The binder covers a largely hydrophobic surface on an IrrE N-terminal-like domain-containing protein from Nitrospirota. On one side, a target strand offers an exposed backbone edge. On the other, a helical stretch presents aromatic rings and leucines, interspersed with small residues. Several arginines add positive charge to the site.

Target sequence: MGTMLKERKTMLRIPSRVVLPFGYRISVRQLSDAEMDRRDPNADGIWDDENKIIYIRRRLPVTRRRYILAHELGHAWLDWQHRYLDDGKAST

The starting design is a helical minibinder of 65 residues: SRLAQFGLSREVGERILADRETAAQLRFIGELVAEADKTADGRDKEIYRPFREFVAVIEEVEAAQ

Predicted starting complex, target first:
Amino acid sequence: MGTMLKERKTMLRIPSRVVLPFGYRISVRQLSDAEMDRRDPNADGIWDDENKIIYIRRRLPVTRRRYILAHELGHAWLDWQHRYLDDGKAST
Amino acid sequence: SRLAQFGLSREVGERILADRETAAQLRFIGELVAEADKTADGRDKEIYRPFREFVAVIEEVEAAQ
């Protein structure tokens, strides 16, 4: 059983786009260190709320990149919830 | 009635699930967050707790179908 490849089953890839309900599109970009450093040299992830883009530093372990994606999606989700759930209750 | 805490009717929840791409995205996000929960500190958990709870409610709607 030591030869089982369980670790390979967790190699989920980072998508280039996440779509939340009602057509809320989020772009996901994985950036080189140079590209990321131009935006914020100390960040591994950035949520650009104006353009709806998540930036993730590419040169990181995939488990770390997935963690960063979850974190930045948390910010995007709060914006989505404010736009569609808080306002949707009465306007339909 | 757990749908109501998010301002959803049952009909809206069913419409969300009828879109296969949206349902798949919510399922993907749920898995992503479950993995993050294993190592996240309390602050990060609070950032994504609302959508984890929303996903759980949508899964209940799915199971009732």

All structures and binding outcomes here come from computer prediction, with nothing measured at the bench. Each design makes one mutation in the baseline, the best binder so far, and is compared with it.

## Design 1: Gln25

Q: The binder's Gln25, in helix 3, hydrogen-bonds to the backbone of target Val19. What happens on mutating glutamine 25 to isoleucine?

A: The design ranks far worse, and no reliable complex is predicted. Isoleucine's side chain cannot form hydrogen bonds, so it probably leaves the strand edge without a partner.

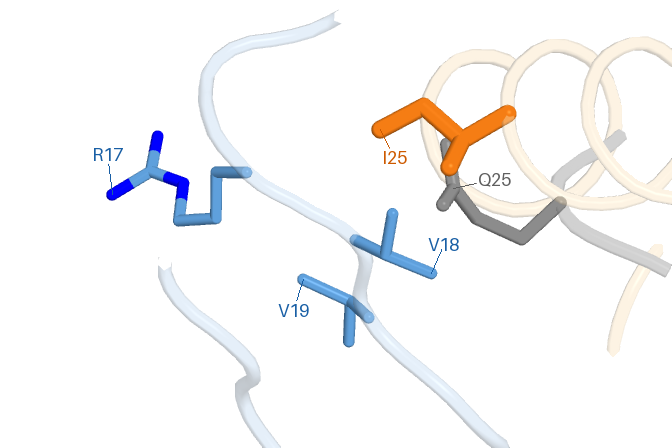
Glutamine 25 (gray) to isoleucine (orange), with target Arg17, Val18 and Val19 in blue. Each close-up shows one of several predicted models, with close polar atoms joined by dashes; the discussion ignores those that don't recur across predictions.

## Design 2: Glu35

Q: Glu35, also in helix 3, lies against target Arg66 and forms a salt bridge with it. Does shortening glutamate 35 to aspartate matter?

A: The mutation is predicted to be neutral and is not kept. Aspartate gives up the packing but retains the salt bridge, suggesting that charge counts for more than length.

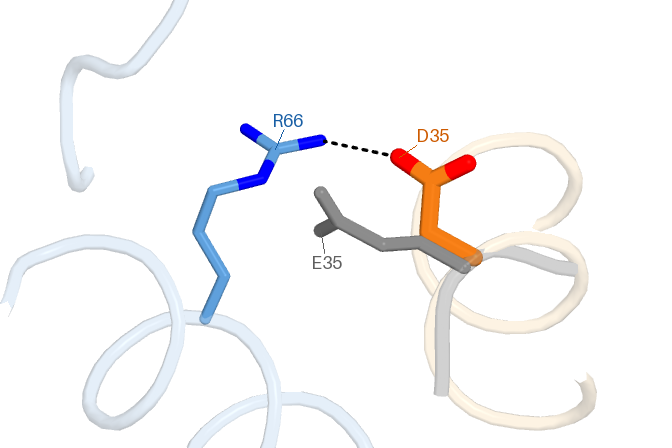
Glutamate 35 to aspartate, beside target Arg66.

## Design 3: Ala36

Q: The binder's next residue, Ala36, rests on target Tyr67. How does alanine 36 to arginine fare?

A: It is expected to hurt badly. Arginine reaches target Tyr67, Ala70 and His71, hydrogen-bonding to the histidine, but binder Leu32 loses target Ala70 and binder Ala40 loses Tyr67. Despite the added contacts, the long side chain seems to disturb the surrounding fit.

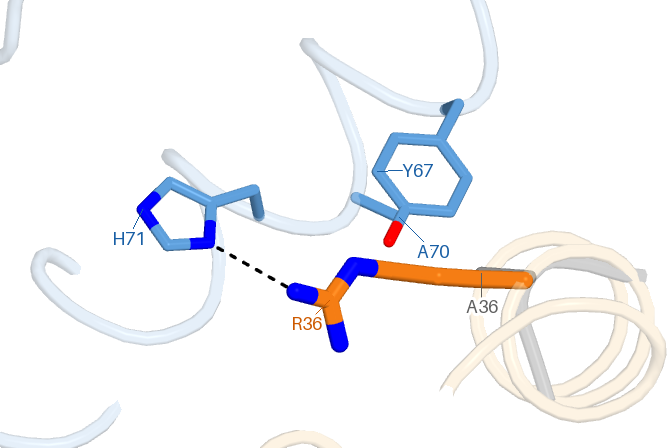
Alanine 36 to arginine, with target Tyr67, Ala70 and His71.

## Design 4: Leu32

Q: Leu32, in helix 3, nestles among target Arg66, Leu69 and Ala70. What comes of changing leucine 32 to tryptophan?

A: This is expected to be a much weaker binder, and its placement on the target becomes uncertain. The double ring is probably too bulky for the space.

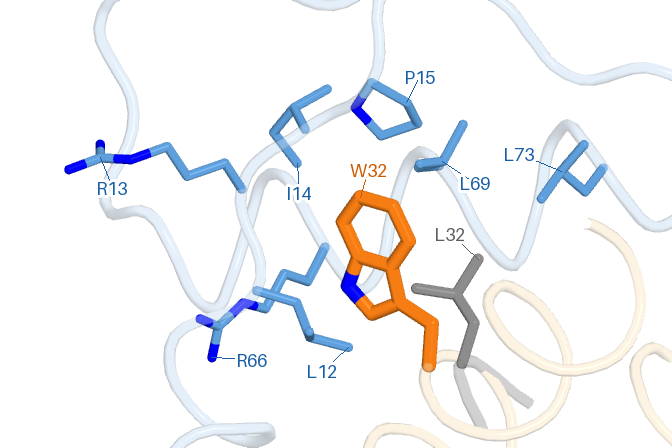
Leucine 32 to tryptophan, with target residues including Pro15, Arg66, Leu69 and Leu73.

## Design 5: Leu32 again

Q: At the same contact with target Arg66, Leu69 and Ala70, what about leucine 32 to lysine?

A: It is predicted to be strongly deleterious, again with no dependable bound structure. Lysine likely buries a positive charge in a greasy spot beside the positive Arg66.

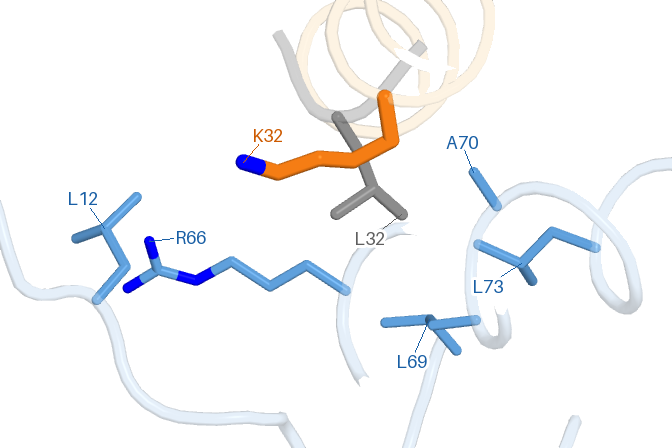
Leucine 32 to lysine, near target Arg66, Leu69, Ala70 and Leu73.

## Design 6: Val12

Q: Val12, in helix 2, touches target Phe22. What is the effect of valine 12 to glutamate?

A: It is predicted to be harmless, and the baseline stays. Glutamate leaves Phe22 and only grazes target Tyr84, perhaps because this position lets a charge escape toward water.

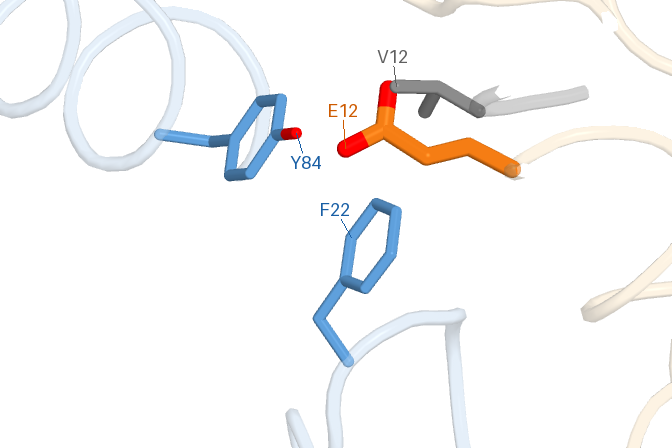
Valine 12 to glutamate, with target Phe22 and Tyr84.

## Design 7: Glu35 again

Q: Binder Glu35 pairs with target Arg66. How does glutamate 35 to isoleucine compare?

A: It ranks far worse, and the binder finds no convincing placement. Since aspartate is tolerated here, losing the negative charge is a likely cause, though isoleucine's branched shape may contribute.

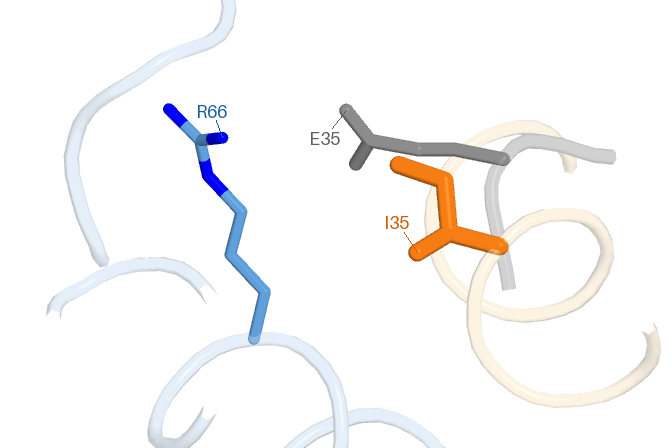
Glutamate 35 to isoleucine, next to target Arg66.

## Design 8: Ile16

Q: Ile16, in helix 2, sits against target Pro21 and Phe22. What does isoleucine 16 to tryptophan do?

A: The mutation is expected to hurt. Tryptophan keeps both partners and adds target Trp80, but binder Thr22 comes away from Pro21. The larger ring may crowd its neighbors.

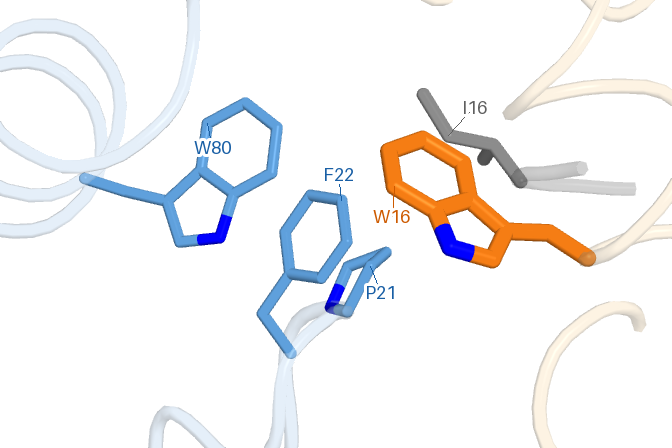
Isoleucine 16 to tryptophan, with target Pro21, Phe22 and Trp80.

## Design 9: Tyr48

Q: Tyr48, in helix 4, only brushes target Ala70 and Gly74. What follows from tyrosine 48 to phenylalanine?

A: The design ranks far better and becomes the baseline. Phe48 settles against target Ala70 and His71. The two side chains differ only by a hydroxyl, whose removal probably lets the ring fit closely without burying a polar group.

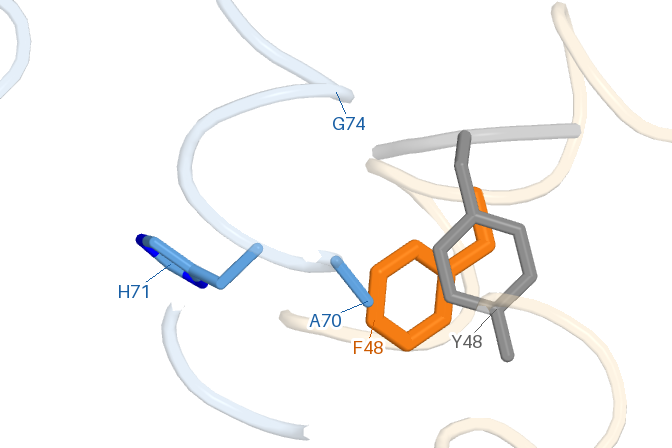
Tyrosine 48 to phenylalanine, with target Ala70, His71 and Gly74.

## Design 10: Phe48

Q: Binder Phe48 now covers target Ala70 and His71. What happens with phenylalanine 48 to glycine?

A: A far weaker binder is expected, and no trustworthy complex emerges. Glycine presumably leaves a cavity and may also loosen helix 4.

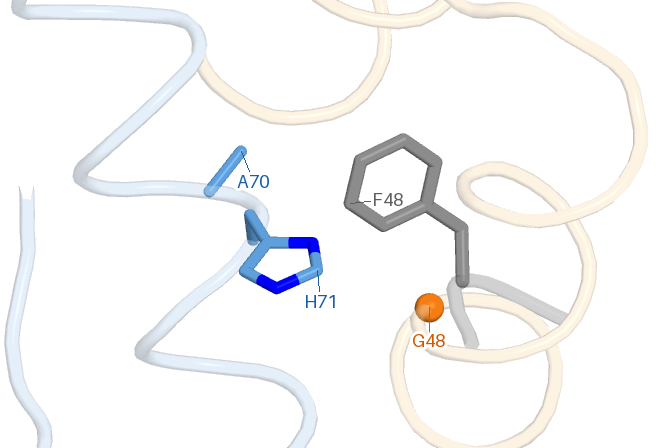
Phenylalanine 48 to glycine, beside target Ala70 and His71.

## Design 11: Pro50

Q: Pro50, in helix 4, contacts target Leu78. Does proline 50 to isoleucine make a difference?

A: It is predicted to be neutral, so proline stays. Isoleucine meets target Trp77 instead. Elsewhere, binder Glu21 gains a salt bridge to target Arg17 while some hydrophobic contacts lapse, and these shifts may cancel.

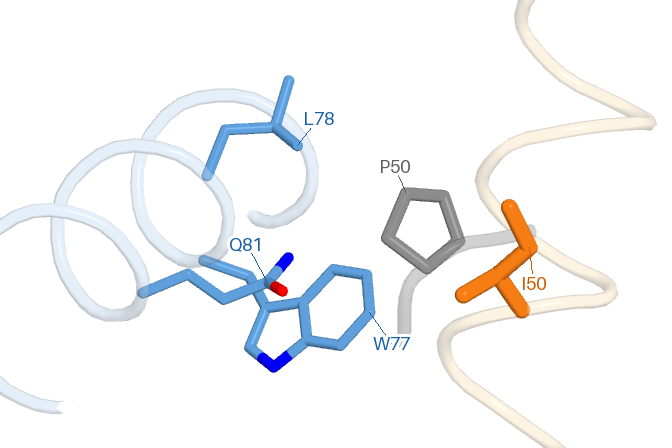
Proline 50 to isoleucine, with target Trp77, Leu78 and Gln81.

## Design 12: Ile16 again

Q: Binder Ile16 lies on target Pro21 and Phe22. How about isoleucine 16 to glutamate?

A: This is predicted to be very harmful. Glutamate hydrogen-bonds to the Phe22 backbone but loses the packing on both residues. Taken with the tryptophan result, this suggests a preference for a medium-sized hydrophobic side chain.

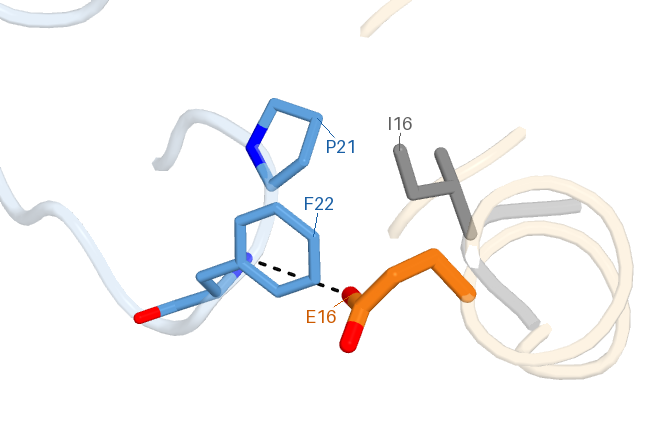
Isoleucine 16 to glutamate, near target Pro21 and Phe22.

## Design 13: Pro50 again

Q: At the binder's contact with target Leu78, what does proline 50 to tryptophan bring?

A: The design ranks about the same and is set aside. Tryptophan leans on target Trp77 and hydrogen-bonds to target Gln81, with surrounding trade-offs much like isoleucine's. The position appears tolerant of quite different shapes.

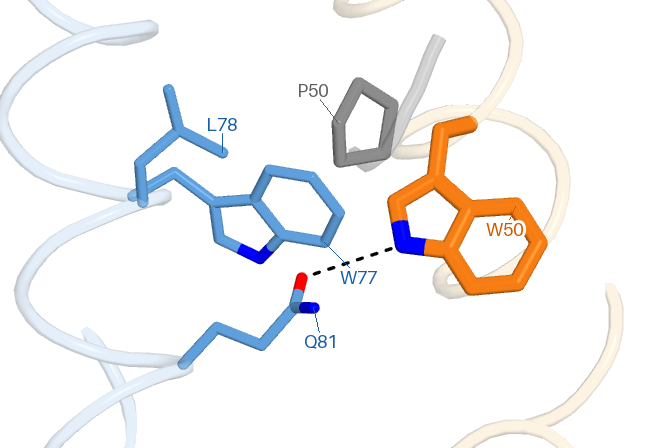
Proline 50 to tryptophan, with target Trp77, Leu78 and Gln81.

## Design 14: Asp44

Q: Asp44, in helix 4, hydrogen-bonds to target Tyr67 and His71 and presses against the tyrosine. How does aspartate 44 to tyrosine turn out?

A: It is expected to hurt greatly. The new ring touches His71, but both hydrogen bonds vanish. Packing apparently cannot replace those polar links.

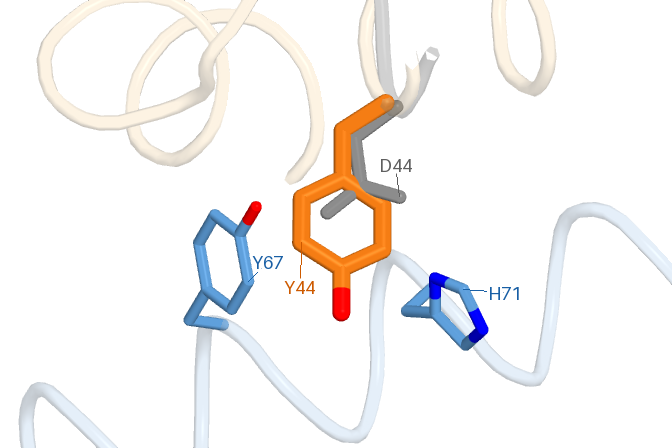
Aspartate 44 to tyrosine, with target Tyr67 and His71.

## Design 15: Asp41

Q: Asp41, in the loop before helix 4, makes only glancing contact with target Tyr67. What about aspartate 41 to methionine?

A: The design ranks worse. Methionine also just skims Tyr67, and the contacts offer no clear explanation.

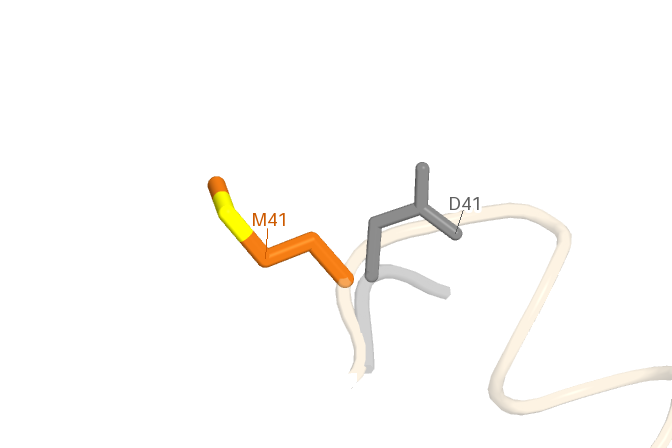
Aspartate 41 to methionine, with no target residue near enough to draw.

## Design 16: Phe51

Q: Phe51, in helix 4, rests against target Trp77. What results from phenylalanine 51 to methionine?

A: The mutation is predicted to be beneficial and joins Phe48 in the baseline. Met51 keeps Trp77 and adds target Leu73 and Gly74, although binder Ile29 loses Leu73. A flexible chain may follow this surface better than a rigid ring.

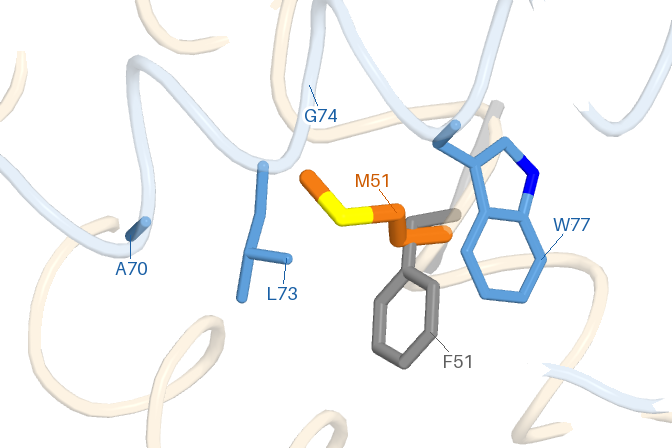
Phenylalanine 51 to methionine, with target Ala70, Leu73, Gly74 and Trp77.

## Design 17: Ile47

Q: Ile47, in helix 4, lies over target Gly74. How does isoleucine 47 to leucine do?

A: It is predicted to be neutral and is not carried forward. Leucine touches target His71 and His75 as well as Gly74, a reminder that extra contacts need not improve a ranking.

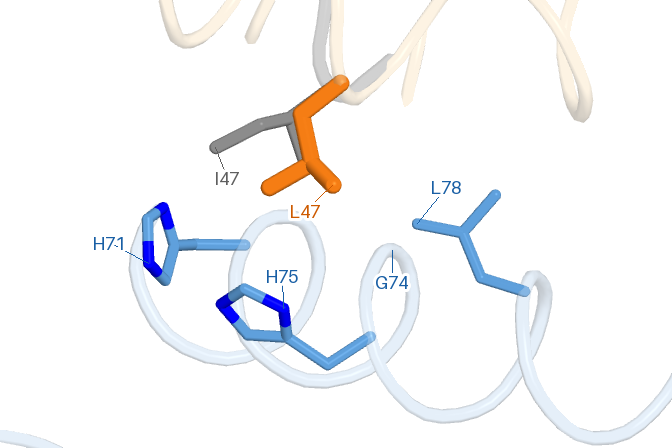
Isoleucine 47 to leucine, with target His71, Gly74, His75 and Leu78.

## Design 18: Gln25 again

Q: In this baseline, binder Gln25 touches target Val19 and hydrogen-bonds to its backbone. What is the effect of glutamine 25 to serine?

A: It is expected to help and is kept. Serine preserves the hydrogen bond and contacts both target Val18 and Val19, while binder Glu21 now touches Val19 too. A shorter side chain may let helix 3 sit closer while supplying the polar group that isoleucine lacks.

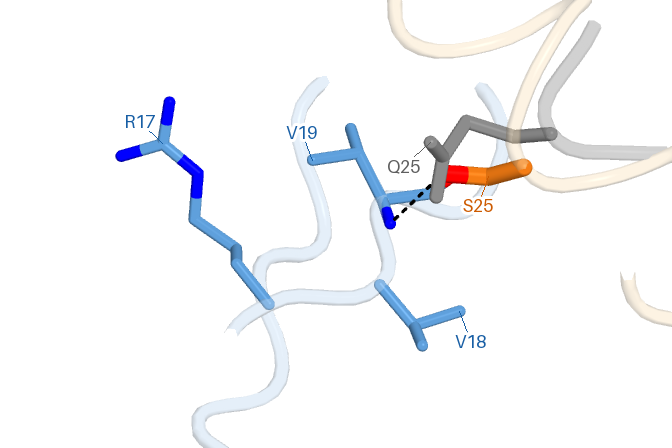
Glutamine 25 to serine, with target Arg17, Val18 and Val19.

## What this target wants

The best design combines tyrosine 48 to phenylalanine, phenylalanine 51 to methionine and glutamine 25 to serine. It ranks far better than the start, and its interface is predicted with confidence.

Final sequence: SRLAQFGLSREVGERILADRETAASLRFIGELVAEADKTADGRDKEIFRPMREFVAVIEEVEAAQ

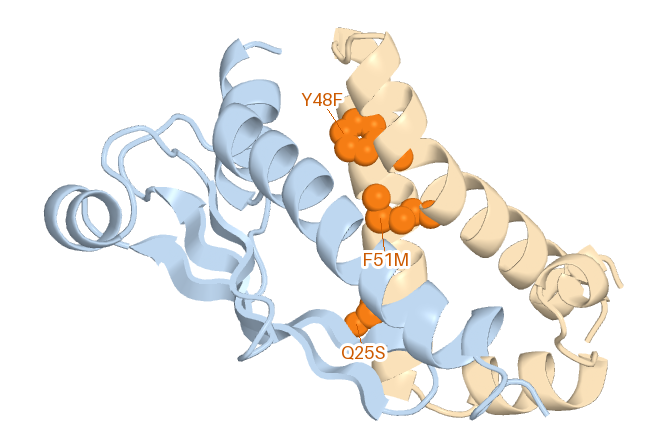
The final complex, with the target pale blue, the binder pale orange and the side chains changed from the start as orange spheres.

The predictions favor a closely fitted hydrophobic center on the binder: leucine at 32, phenylalanine at 48 and flexible methionine at 51, together covering the target helix from Arg66 to Trp77. They also favor a small alanine at 36 against target Tyr67, and a medium-sized hydrophobic residue at 16 against target Pro21 and Phe22.

Around that center they favor polar anchors: a small hydrogen-bonding residue at 25 for the target's Val19 backbone, an acid at 35 for its Arg66, and aspartate at 44 for its Tyr67 and His71. Binder positions 12, 47 and 50 tolerate the substitutions tried, while 41 does better with aspartate than methionine.

The changes they disfavor are bulk or charge at 16, 32 and 36, a hydroxyl or a missing ring at 48, and a hydrophobic or aromatic side chain in place of a polar anchor.